Student: A cysteine sits on one of the strands in the binding site of this target, a Zn-ribbon domain-containing OB-fold protein from Nocardia. The binder is an 86-residue minibinder.

Target: MTDTTLLRPDAWQQDGPDRVRLLATRCGHCKHLIFPPAPSCPACWERDRLHIESLPKNGVLHSFTVVHTPGDGIAAPYAVGLIDYDGGVRICGRICGEAPLTAGMPMEAIPGSIREGEHALAGWMFRPVTNSLESS

Starting binder: GIDYEKMYEIVKEISKKMKVYYNPIVFENGDDIKIILRLGKNKKKQKKLSLKQKKEIVKILKKKLGKKVNVGFMNFDEGFLFERVN

Predicted complex (target, then binder):
């Protein structure tokens, strides 16, 4: 029996060999976009006119920090960022890779191991977009 | 910015009072400061804090740091998803 848990499996899906597509709830009434998916709109409390849609391929790095304290199953140091998507969604996640980070750079979501060990957790992570021809 | 030593001292005091262990993660973009309290190492018998307790923590941080800081909370099992408390 596997001990690996998927973080909110309703919030993402594989989108090619090394990328994920993030999913959000769109309110058909007020047009608010909600991440992770929710059964009701937090702005207008609508429940019947909700649908799932994909977030844009790329988000924008709003801010980031380097965490120097080891976490459970996460070796320090590691980078964490706030990524903004068109539609008003802001998502926090681990940033992988060694590229220098700058606010404003385009970011893409990738699959990754968020926490290793006995209670392993897999989900989405972020990395800078390295091919400008693929940027939105 | 904020006074990081003061911030860490306040979080340590809150953690002792509430009997939880929080590690703060701080994001800055100009004058916009976000502090996300992440549940730390003492997960074995940690109590889940109520919304009322979380609101009191937010009030303490805003009062003592003297700024419009935004505060969020991360649970152990939700990766880096955070809960905003106003």
């Amino acid at each position: 029996m596997t001990d690996t848990t998927l973080l909110r499996p309703d919030a993402w899906q594989q989108d090619g060999p090394d990328r994920v597509r993030l999913l959000a709830t769109r309110c058909g009434h007020c047009k608010h976009l909600i991440f992770p998916p929710a059964p009701s709109c937090p702005a207008c409390w609508e429940r019947d006119r909700l649908h799932i849609e994909s977030l844009p391929k790329n988000g924008v790095l709003h801010s980031f920090t380097v965490v120097h304290t080891p976490g459970d199953g996460i070796a320090a140091p590691y980078a964490v960022g706030l990524i903004d998507y068109d539609g008003g969604v802001r998502i926090c996640g681990r940033i992988c890779g060694e590229a220098p980070l700058t606010a404003g750079m385009p970011m893409e979501a990738i699959p990754g191991s968020i926490r290793e060990g006995e209670h392993a957790l897999a989900g989405w992570m972020f990395r800078p977009v390295t091919n400008s021809l693929e940027s939105s | 910015g904020i006074d990081y030593e003061k911030m860490y001292e306040i979080v340590k005091e809150i953690s002792k009072k509430m009997k939880v262990y929080y590690n703060p993660i701080v994001f800055e973009n100009g004058d916009d400061i976000k502090i996300i309290l992440r549940l730390g190492k003492n997960k074995k018998k940690q109590k889940k804090l109520s919304l009322k307790q979380k609101k009191e923590i937010v009030k303490i941080l805003k009062k003592k740091l003297g700024k419009k800081v935004n505060v969020g909370f991360m649970n152990f099992d939700e990766g880096f998803l955070f809960e905003r408390v106003n």

Tutor: That cysteine is the target's C92. Every structure and outcome we discuss is computed, not measured. Each mutant is compared with the parent, the best design so far.

Student: What does F80M do to the starting binder?

Tutor: The binder's F80, in a loop, rests against the target's I74, Y78, V80, C92, G93, R94 and I114. With methionine, predicted binding is weaker. M80 only grazes the target's L7, C92 and W124, and the binder's F76 loses hold of the target's R115. A flexible chain probably cannot fill this broad patch as a flat ring does.

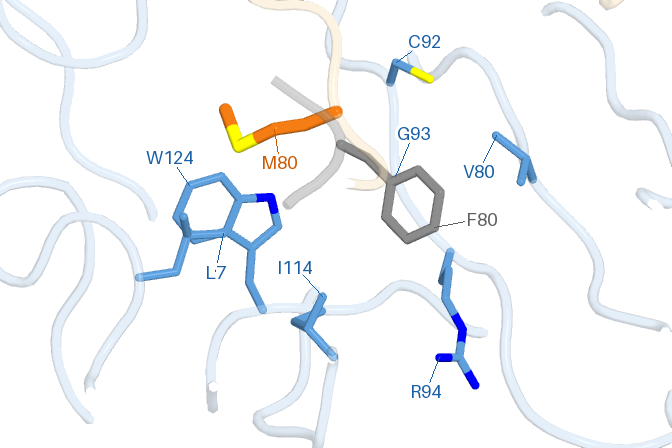
F80M near the target's V80, C92, R94 and I114, with the old side chain gray, the new one orange and target residues blue. Only one of the repeated predictions is pictured each time, with dashes for its possible hydrogen bonds; the text counts only contacts that most of the models share.

Student: And D77W/F82W?

Tutor: Both are in the binder's loop, where D77 brushes the target's R115 and L121, and F82 lies on C92. Predicted binding is stronger, so this becomes the parent. W77 reaches the target's H119, while W82 stays on C92. Larger rings may bury more surface, though neither mutation can be credited alone.

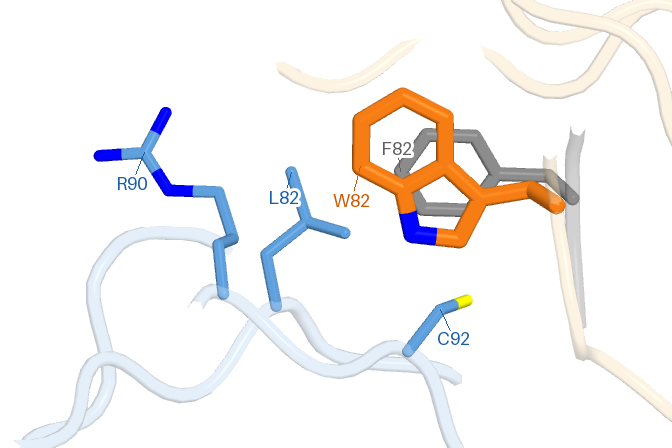
F82W beside the target's L82, R90 and C92.

Student: What happens with R38A?

Tutor: R38, on the binder's second strand, hydrogen-bonds to the target's Y78. Alanine is predicted to be damaging. It makes no lasting contact, and the binder's F76 no longer packs against the target's D72, R115 and H119. The arginine may help position that loop.

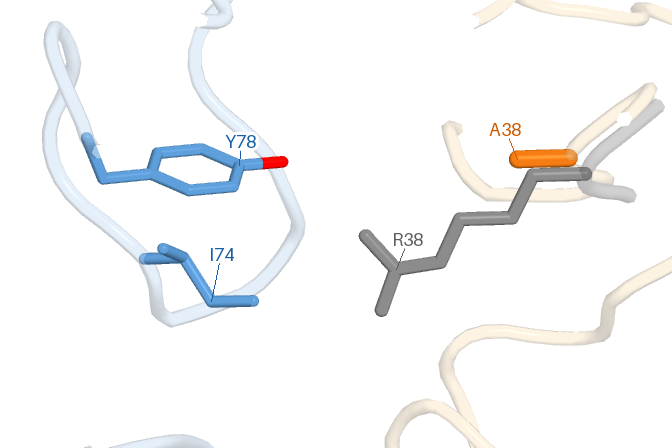
R38A near the target's I74 and Y78.

Student: How about F76Y/L81I?

Tutor: The binder's F76 lies against the target's D72, R115 and H119, with a backbone hydrogen bond to R115. Its L81 touches the target's L7, P36 and W124. The pair is predicted to be advantageous and is carried forward.

Y76 adds hydrogen bonds to R115 and the D72 backbone, and I81 extends to the target's R8. The binder's K41 also pairs with D72, while its R38 lets go of Y78. A hydroxyl plausibly suits these polar surroundings, but the isoleucine may contribute too.

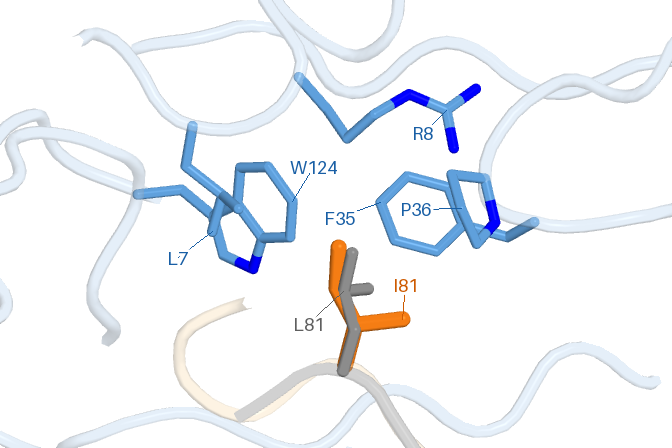
L81I among the target's L7, R8, F35, P36 and W124.

Student: What about F27H/I81S?

Tutor: F27, on the binder's first strand, covers the target's S63, F64, T65, V80, G81 and L82, and I81 sits against its L7, R8, P36 and W124. Predicted binding is much weaker. The binder takes a different pose, with H27 on the target's V80, C92 and G93 and S81 making no stable contact. Turning two hydrophobic anchors polar at once is the likely cause.

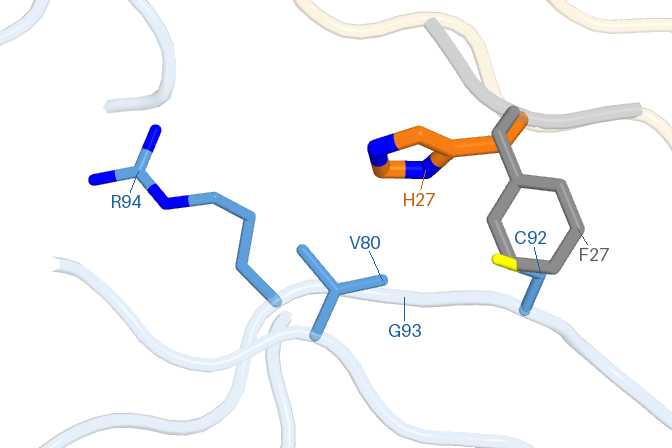
F27H by the target's V80, C92, G93 and R94, with the old binder laid onto the new pose.

Student: And N29L?

Tutor: The binder's N29, further along that strand, leans on the target's H62 and hydrogen-bonds to its backbone. Leucine is predicted to be severely damaging. No reliable pose emerges, so there are no new contacts to read. Leucine is similar in size but has no side-chain hydrogen bonds to offer, which may be part of the reason.

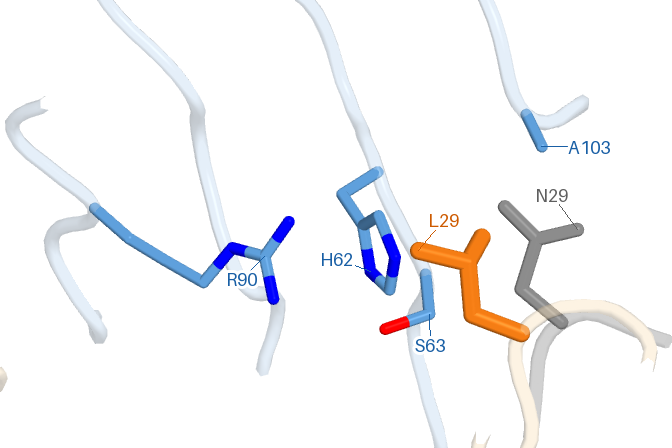
N29L laid onto the earlier pose, near the target's H62, S63, R90 and A103.

Student: What does K34E do?

Tutor: K34, on the binder's second strand, touches the target's L82 and lies close to the like charge of R90. With the charge reversed, predicted binding is stronger, giving a new parent. E34 keeps the L82 contact and forms a salt bridge with R90, and the binder's W82 now meets the target's L82 too. Trading repulsion for attraction probably explains the gain.

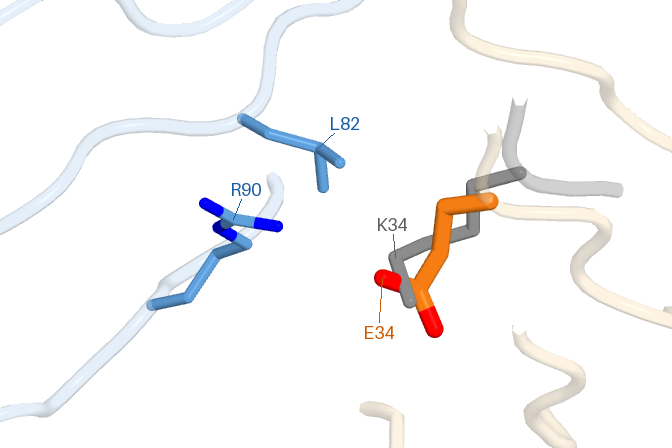
K34E beside the target's L82 and R90.

Student: How does F27L fare?

Tutor: The binder's F27 spans the target's S63 to T65 and V80 to L82. Leucine is predicted to be tolerated, with about the same result, so the parent stays. L27 keeps that footprint except for V80, which suggests that a fitting hydrophobic group is enough, aromatic or not. The binder's E34 loses its salt bridge here, so that bridge does not seem indispensable.

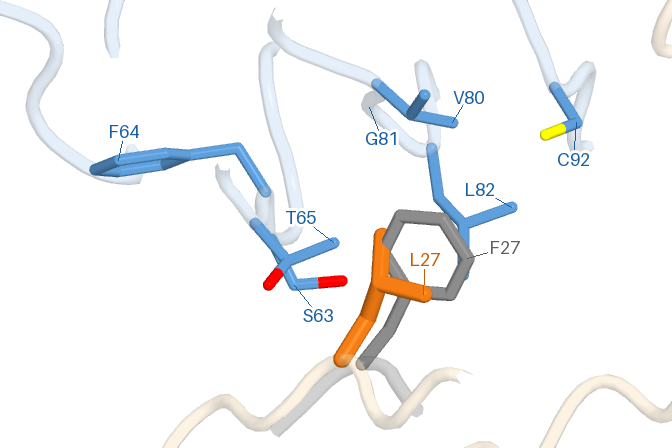
F27L against the target's S63 to T65, V80 to L82, and C92.

Student: And E34D/R84Y?

Tutor: The binder's E34 touches the target's L82 and pairs with R90, while its loop residue R84 sits near that same positive charge. Predicted binding comes out far weaker. Yet D34 keeps both contacts, and Y84 skims L82 and R90. The binder's Y76 loses its packing and backbone bond with the target's R115, so the loop may be disturbed, but the mutated residues' own contacts don't explain the drop.

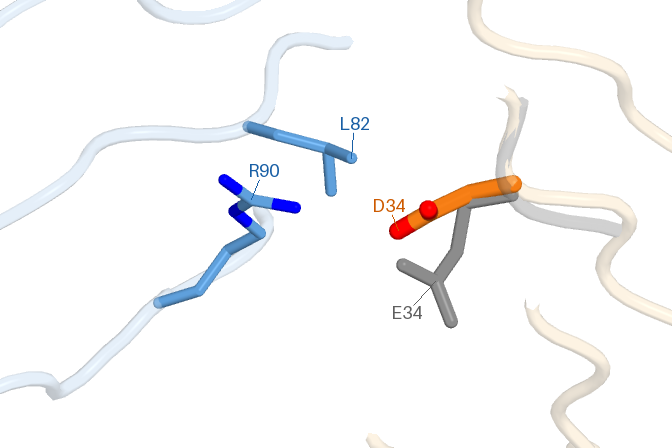
E34D next to the target's L82 and R90.

Student: What of Y76N/R84E?

Tutor: The binder's Y76 lies on the target's D72 and R115 and hydrogen-bonds to the latter, and R84 is near the target's R90. This mutant is predicted to be damaging. N76 only brushes the target's L7, and E84 finds no partner. The binder's E78 picks up R115, but its W77 and F80 lose the target's H119 and I114. The loop seems to rearrange, perhaps for want of the ring.

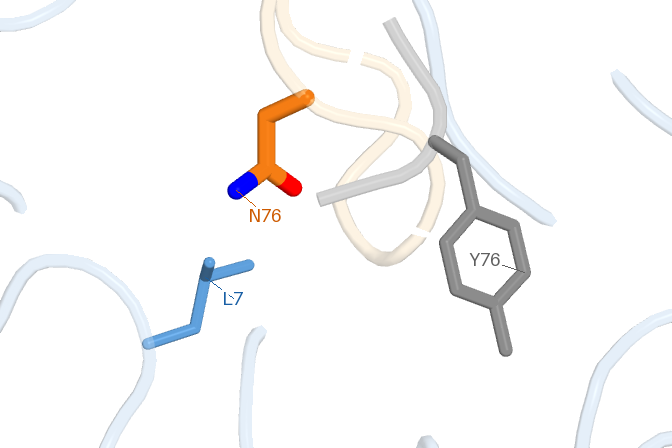
Y76N near the target's L7, with the old binder laid onto the new pose.

Student: And I25V/Y76E?

Tutor: I25, on the binder's first strand, has only a glancing contact with the target's T65, and Y76 holds D72 and R115. Predicted binding is weaker than the parent's. V25 behaves like isoleucine, while E76 forms a salt bridge with the target's R8 instead. The neighboring contacts shift as they do with Y76N/R84E, which points to the lost tyrosine as the likely shared cause.

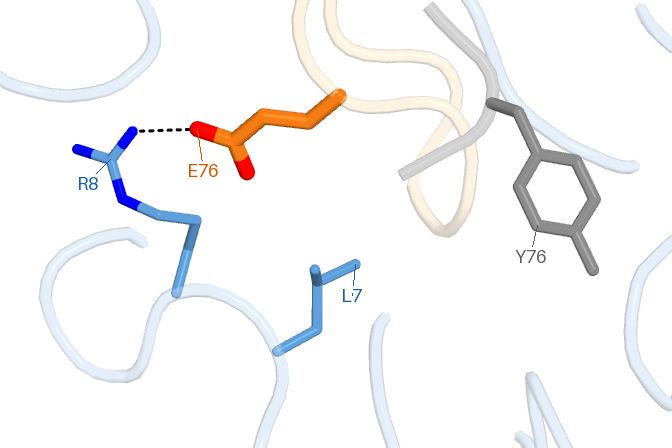
Y76E near the target's L7 and R8, with the old binder laid onto the new pose.

Student: What does D32S change?

Tutor: D32, on the binder's second strand, touches and hydrogen-bonds to the target's H62 and forms a salt bridge with R90. Predicted binding is essentially unchanged, and the parent is kept. S32 retains only the hydrogen bond, and the binder's N29 stops packing against H62. The charge may be dispensable because the binder's E34 already faces R90.

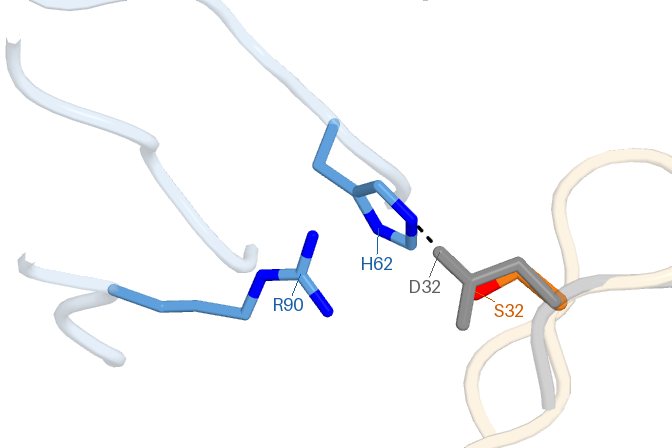
D32S beside the target's H62 and R90.

Student: How about F27H/K41R?

Tutor: The binder's F27 covers the patch around the target's F64 and L82, and its loop residue K41 has no consistent contact in this parent. The combination is predicted to be strongly damaging. H27 covers the same patch and hydrogen-bonds to the target's S63, and R41 pairs with D72, although the binder's W82 loses a hydrogen bond to the R90 backbone. Burying a polar ring may cost more than the new bonds repay, but histidine is never tested alone.

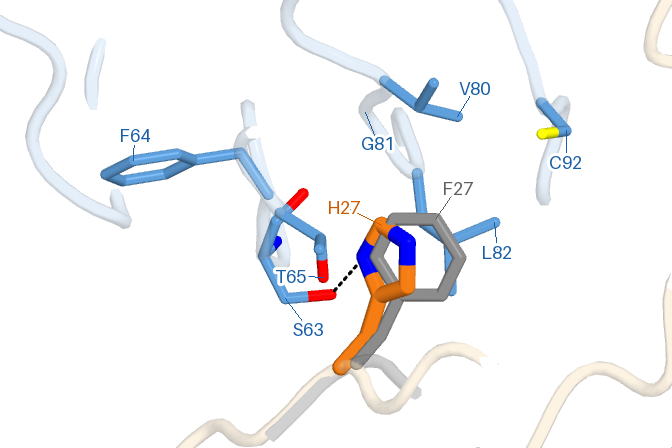
F27H against the target's S63 to T65, V80 to L82, and C92.

Student: And E34Q/I81L?

Tutor: The binder's E34 meets the target's L82 and R90, and I81 nestles against its L7, R8, P36 and W124. Predicted binding becomes much weaker. The pose changes, and neither new residue holds a contact. Losing the charge may matter, but earlier parents keep their pose with lysine at 34 and leucine at 81, so the cause is unclear.

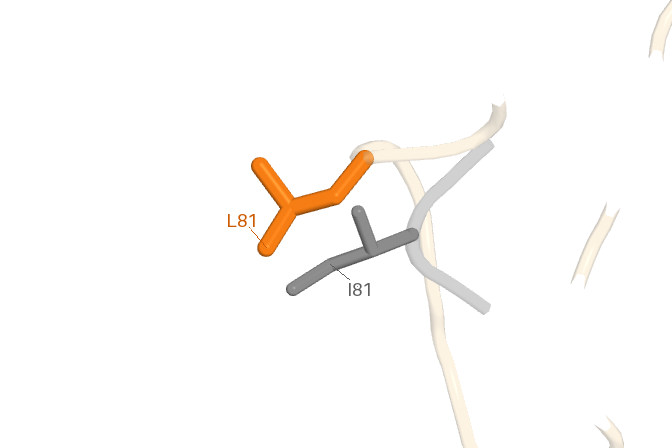
I81L with the old binder laid onto the new pose and no target residue close enough to draw.

Student: What happens with N29T?

Tutor: In the parent, the binder's N29 touches the target's H62 and bonds to its backbone. Threonine makes predicted binding far weaker. T29 keeps the hydrogen bond and loses the packing, but D32S loses that packing at no predicted cost, so the contacts don't settle it. Taken with N29L, this suggests that asparagine's shape and polarity both matter.

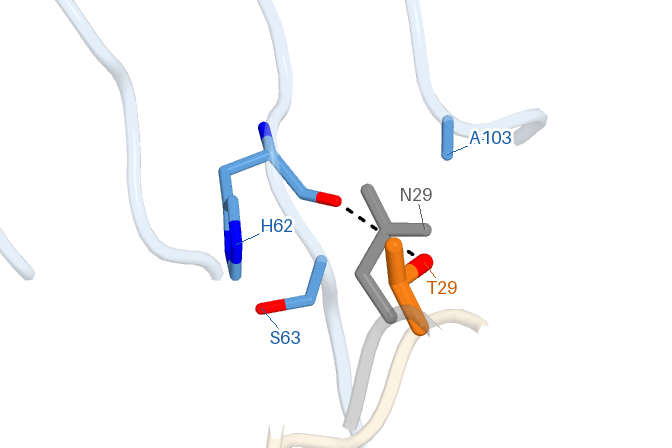
N29T near the target's H62, S63 and A103.

Student: And I36Q/R84Y?

Tutor: I36, on the binder's second strand, lightly touches the target's L82, and R84 lies near the target's R90. Together these mutations are predicted to be very damaging. Q36 just reaches C92 and Y84 grazes R90, while the binder's W82 loses its bond to the R90 backbone. R84Y is also in E34D/R84Y, making it a suspect, though a polar residue at 36 could unsettle the binder's own packing.

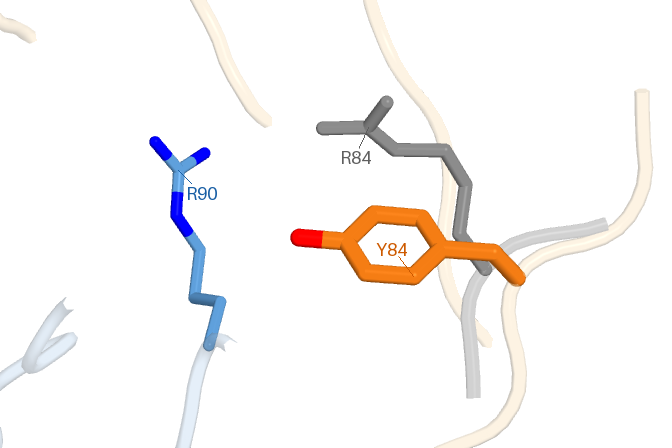
R84Y beside the target's R90.

Student: What does F27W do?

Tutor: The binder's F27 lies across the target's S63 to T65 and V80 to L82. With tryptophan, predicted binding is much weaker. W27 hydrogen-bonds to S63 but packs only against F64, T65 and L82. The binder's N29 loses its bond to the target's H62 backbone, and its D32 leaves H62 as well. The ring is probably too large and displaces its neighbors.

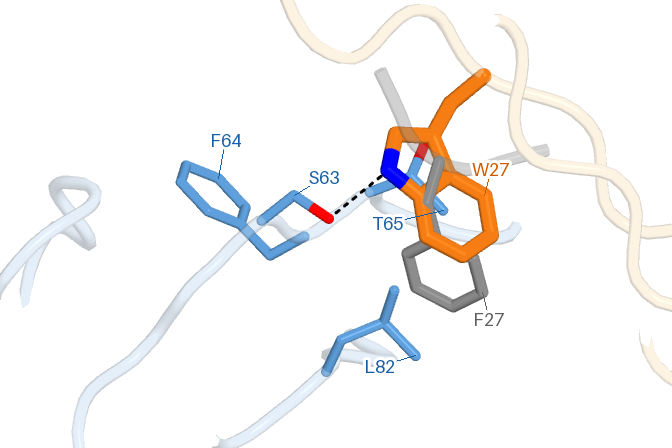
F27W by the target's S63, F64, T65 and L82, with the old binder laid onto the new pose.

Student: How does E28I/W77D fare?

Tutor: E28, on the binder's first strand, scarcely meets the target's S63, and W77 rests on H119. The pair is predicted to be tolerated, without displacing the parent. I28 stays marginal, and D77 only brushes the target's R115 and L121. This hints that W82 accounts for more of the D77W/F82W gain, although E28I clouds the comparison.

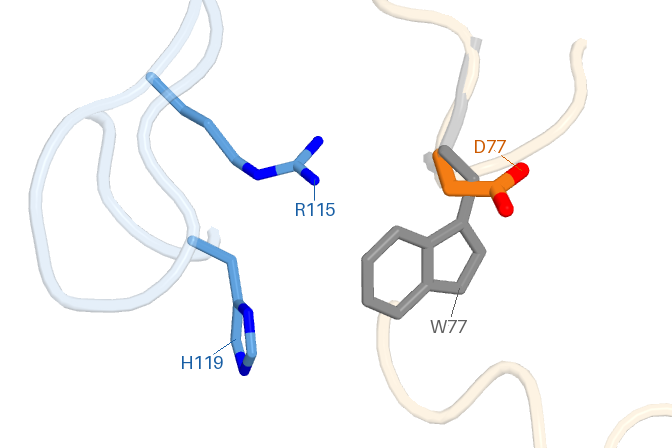
W77D near the target's R115 and H119.

Student: And F27G/N29I?

Tutor: The binder's F27 covers the target's F64 and L82 patch, and N29 bonds to the H62 backbone. Predicted binding is far weaker, and no trustworthy pose is found. Glycine removes the hydrophobic side chain and isoleucine removes the amide, so the first strand probably loses both footholds.

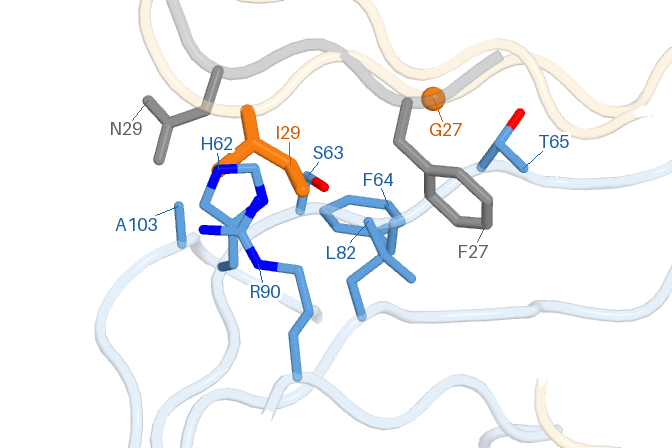
F27G/N29I laid onto the earlier pose, near the target's H62 to T65, L82, R90 and A103.

Student: Which design is best overall?

Tutor: The one carrying K34E/F76Y/D77W/L81I/F82W. Its predicted binding is far stronger than the starting binder's, and its interface is modelled with confidence.

Final binder: GIDYEKMYEIVKEISKKMKVYYNPIVFENGDDIEIILRLGKNKKKQKKLSLKQKKEIVKILKKKLGKKVNVGFMNYWEGFIWERVN

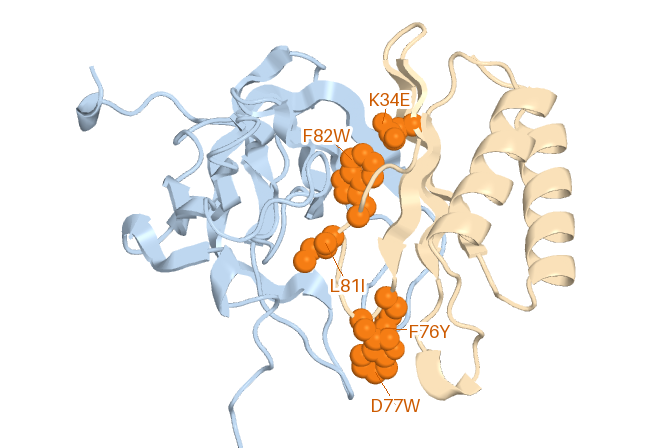
The final complex, with the target pale blue, the binder pale orange and side chains that differ from the start as orange spheres.

Student: So what does this target want from a binder?

Tutor: The predictions favor hydrophobic cover over its strands, with polar partners at the edges. On the binder's first strand, that means phenylalanine or leucine at 27, over the target's F64 and L82, and asparagine at 29 for the H62 backbone. On the second, they favor glutamate at 34 facing the target's R90 and keeping arginine at 38, while 32 can be aspartate or serine.

In the binder's loop, they favor phenylalanine at 80 over the target's C92 and I114. With less certainty, since these changes come in pairs, they favor tyrosine at 76 against R115, a branched hydrophobic residue at 81 against P36 and W124, and tryptophan at 82 on C92. Position 77 seems more forgiving.

They argue against oversized or polar rings at the binder's 27, replacing its N29, lysine at 34, and giving up the rings at 76 or 80. Be wary of changing the binder's R84, too: despite the like charge nearby, every mutant that replaces it has weaker predicted binding, though each also carries another mutation.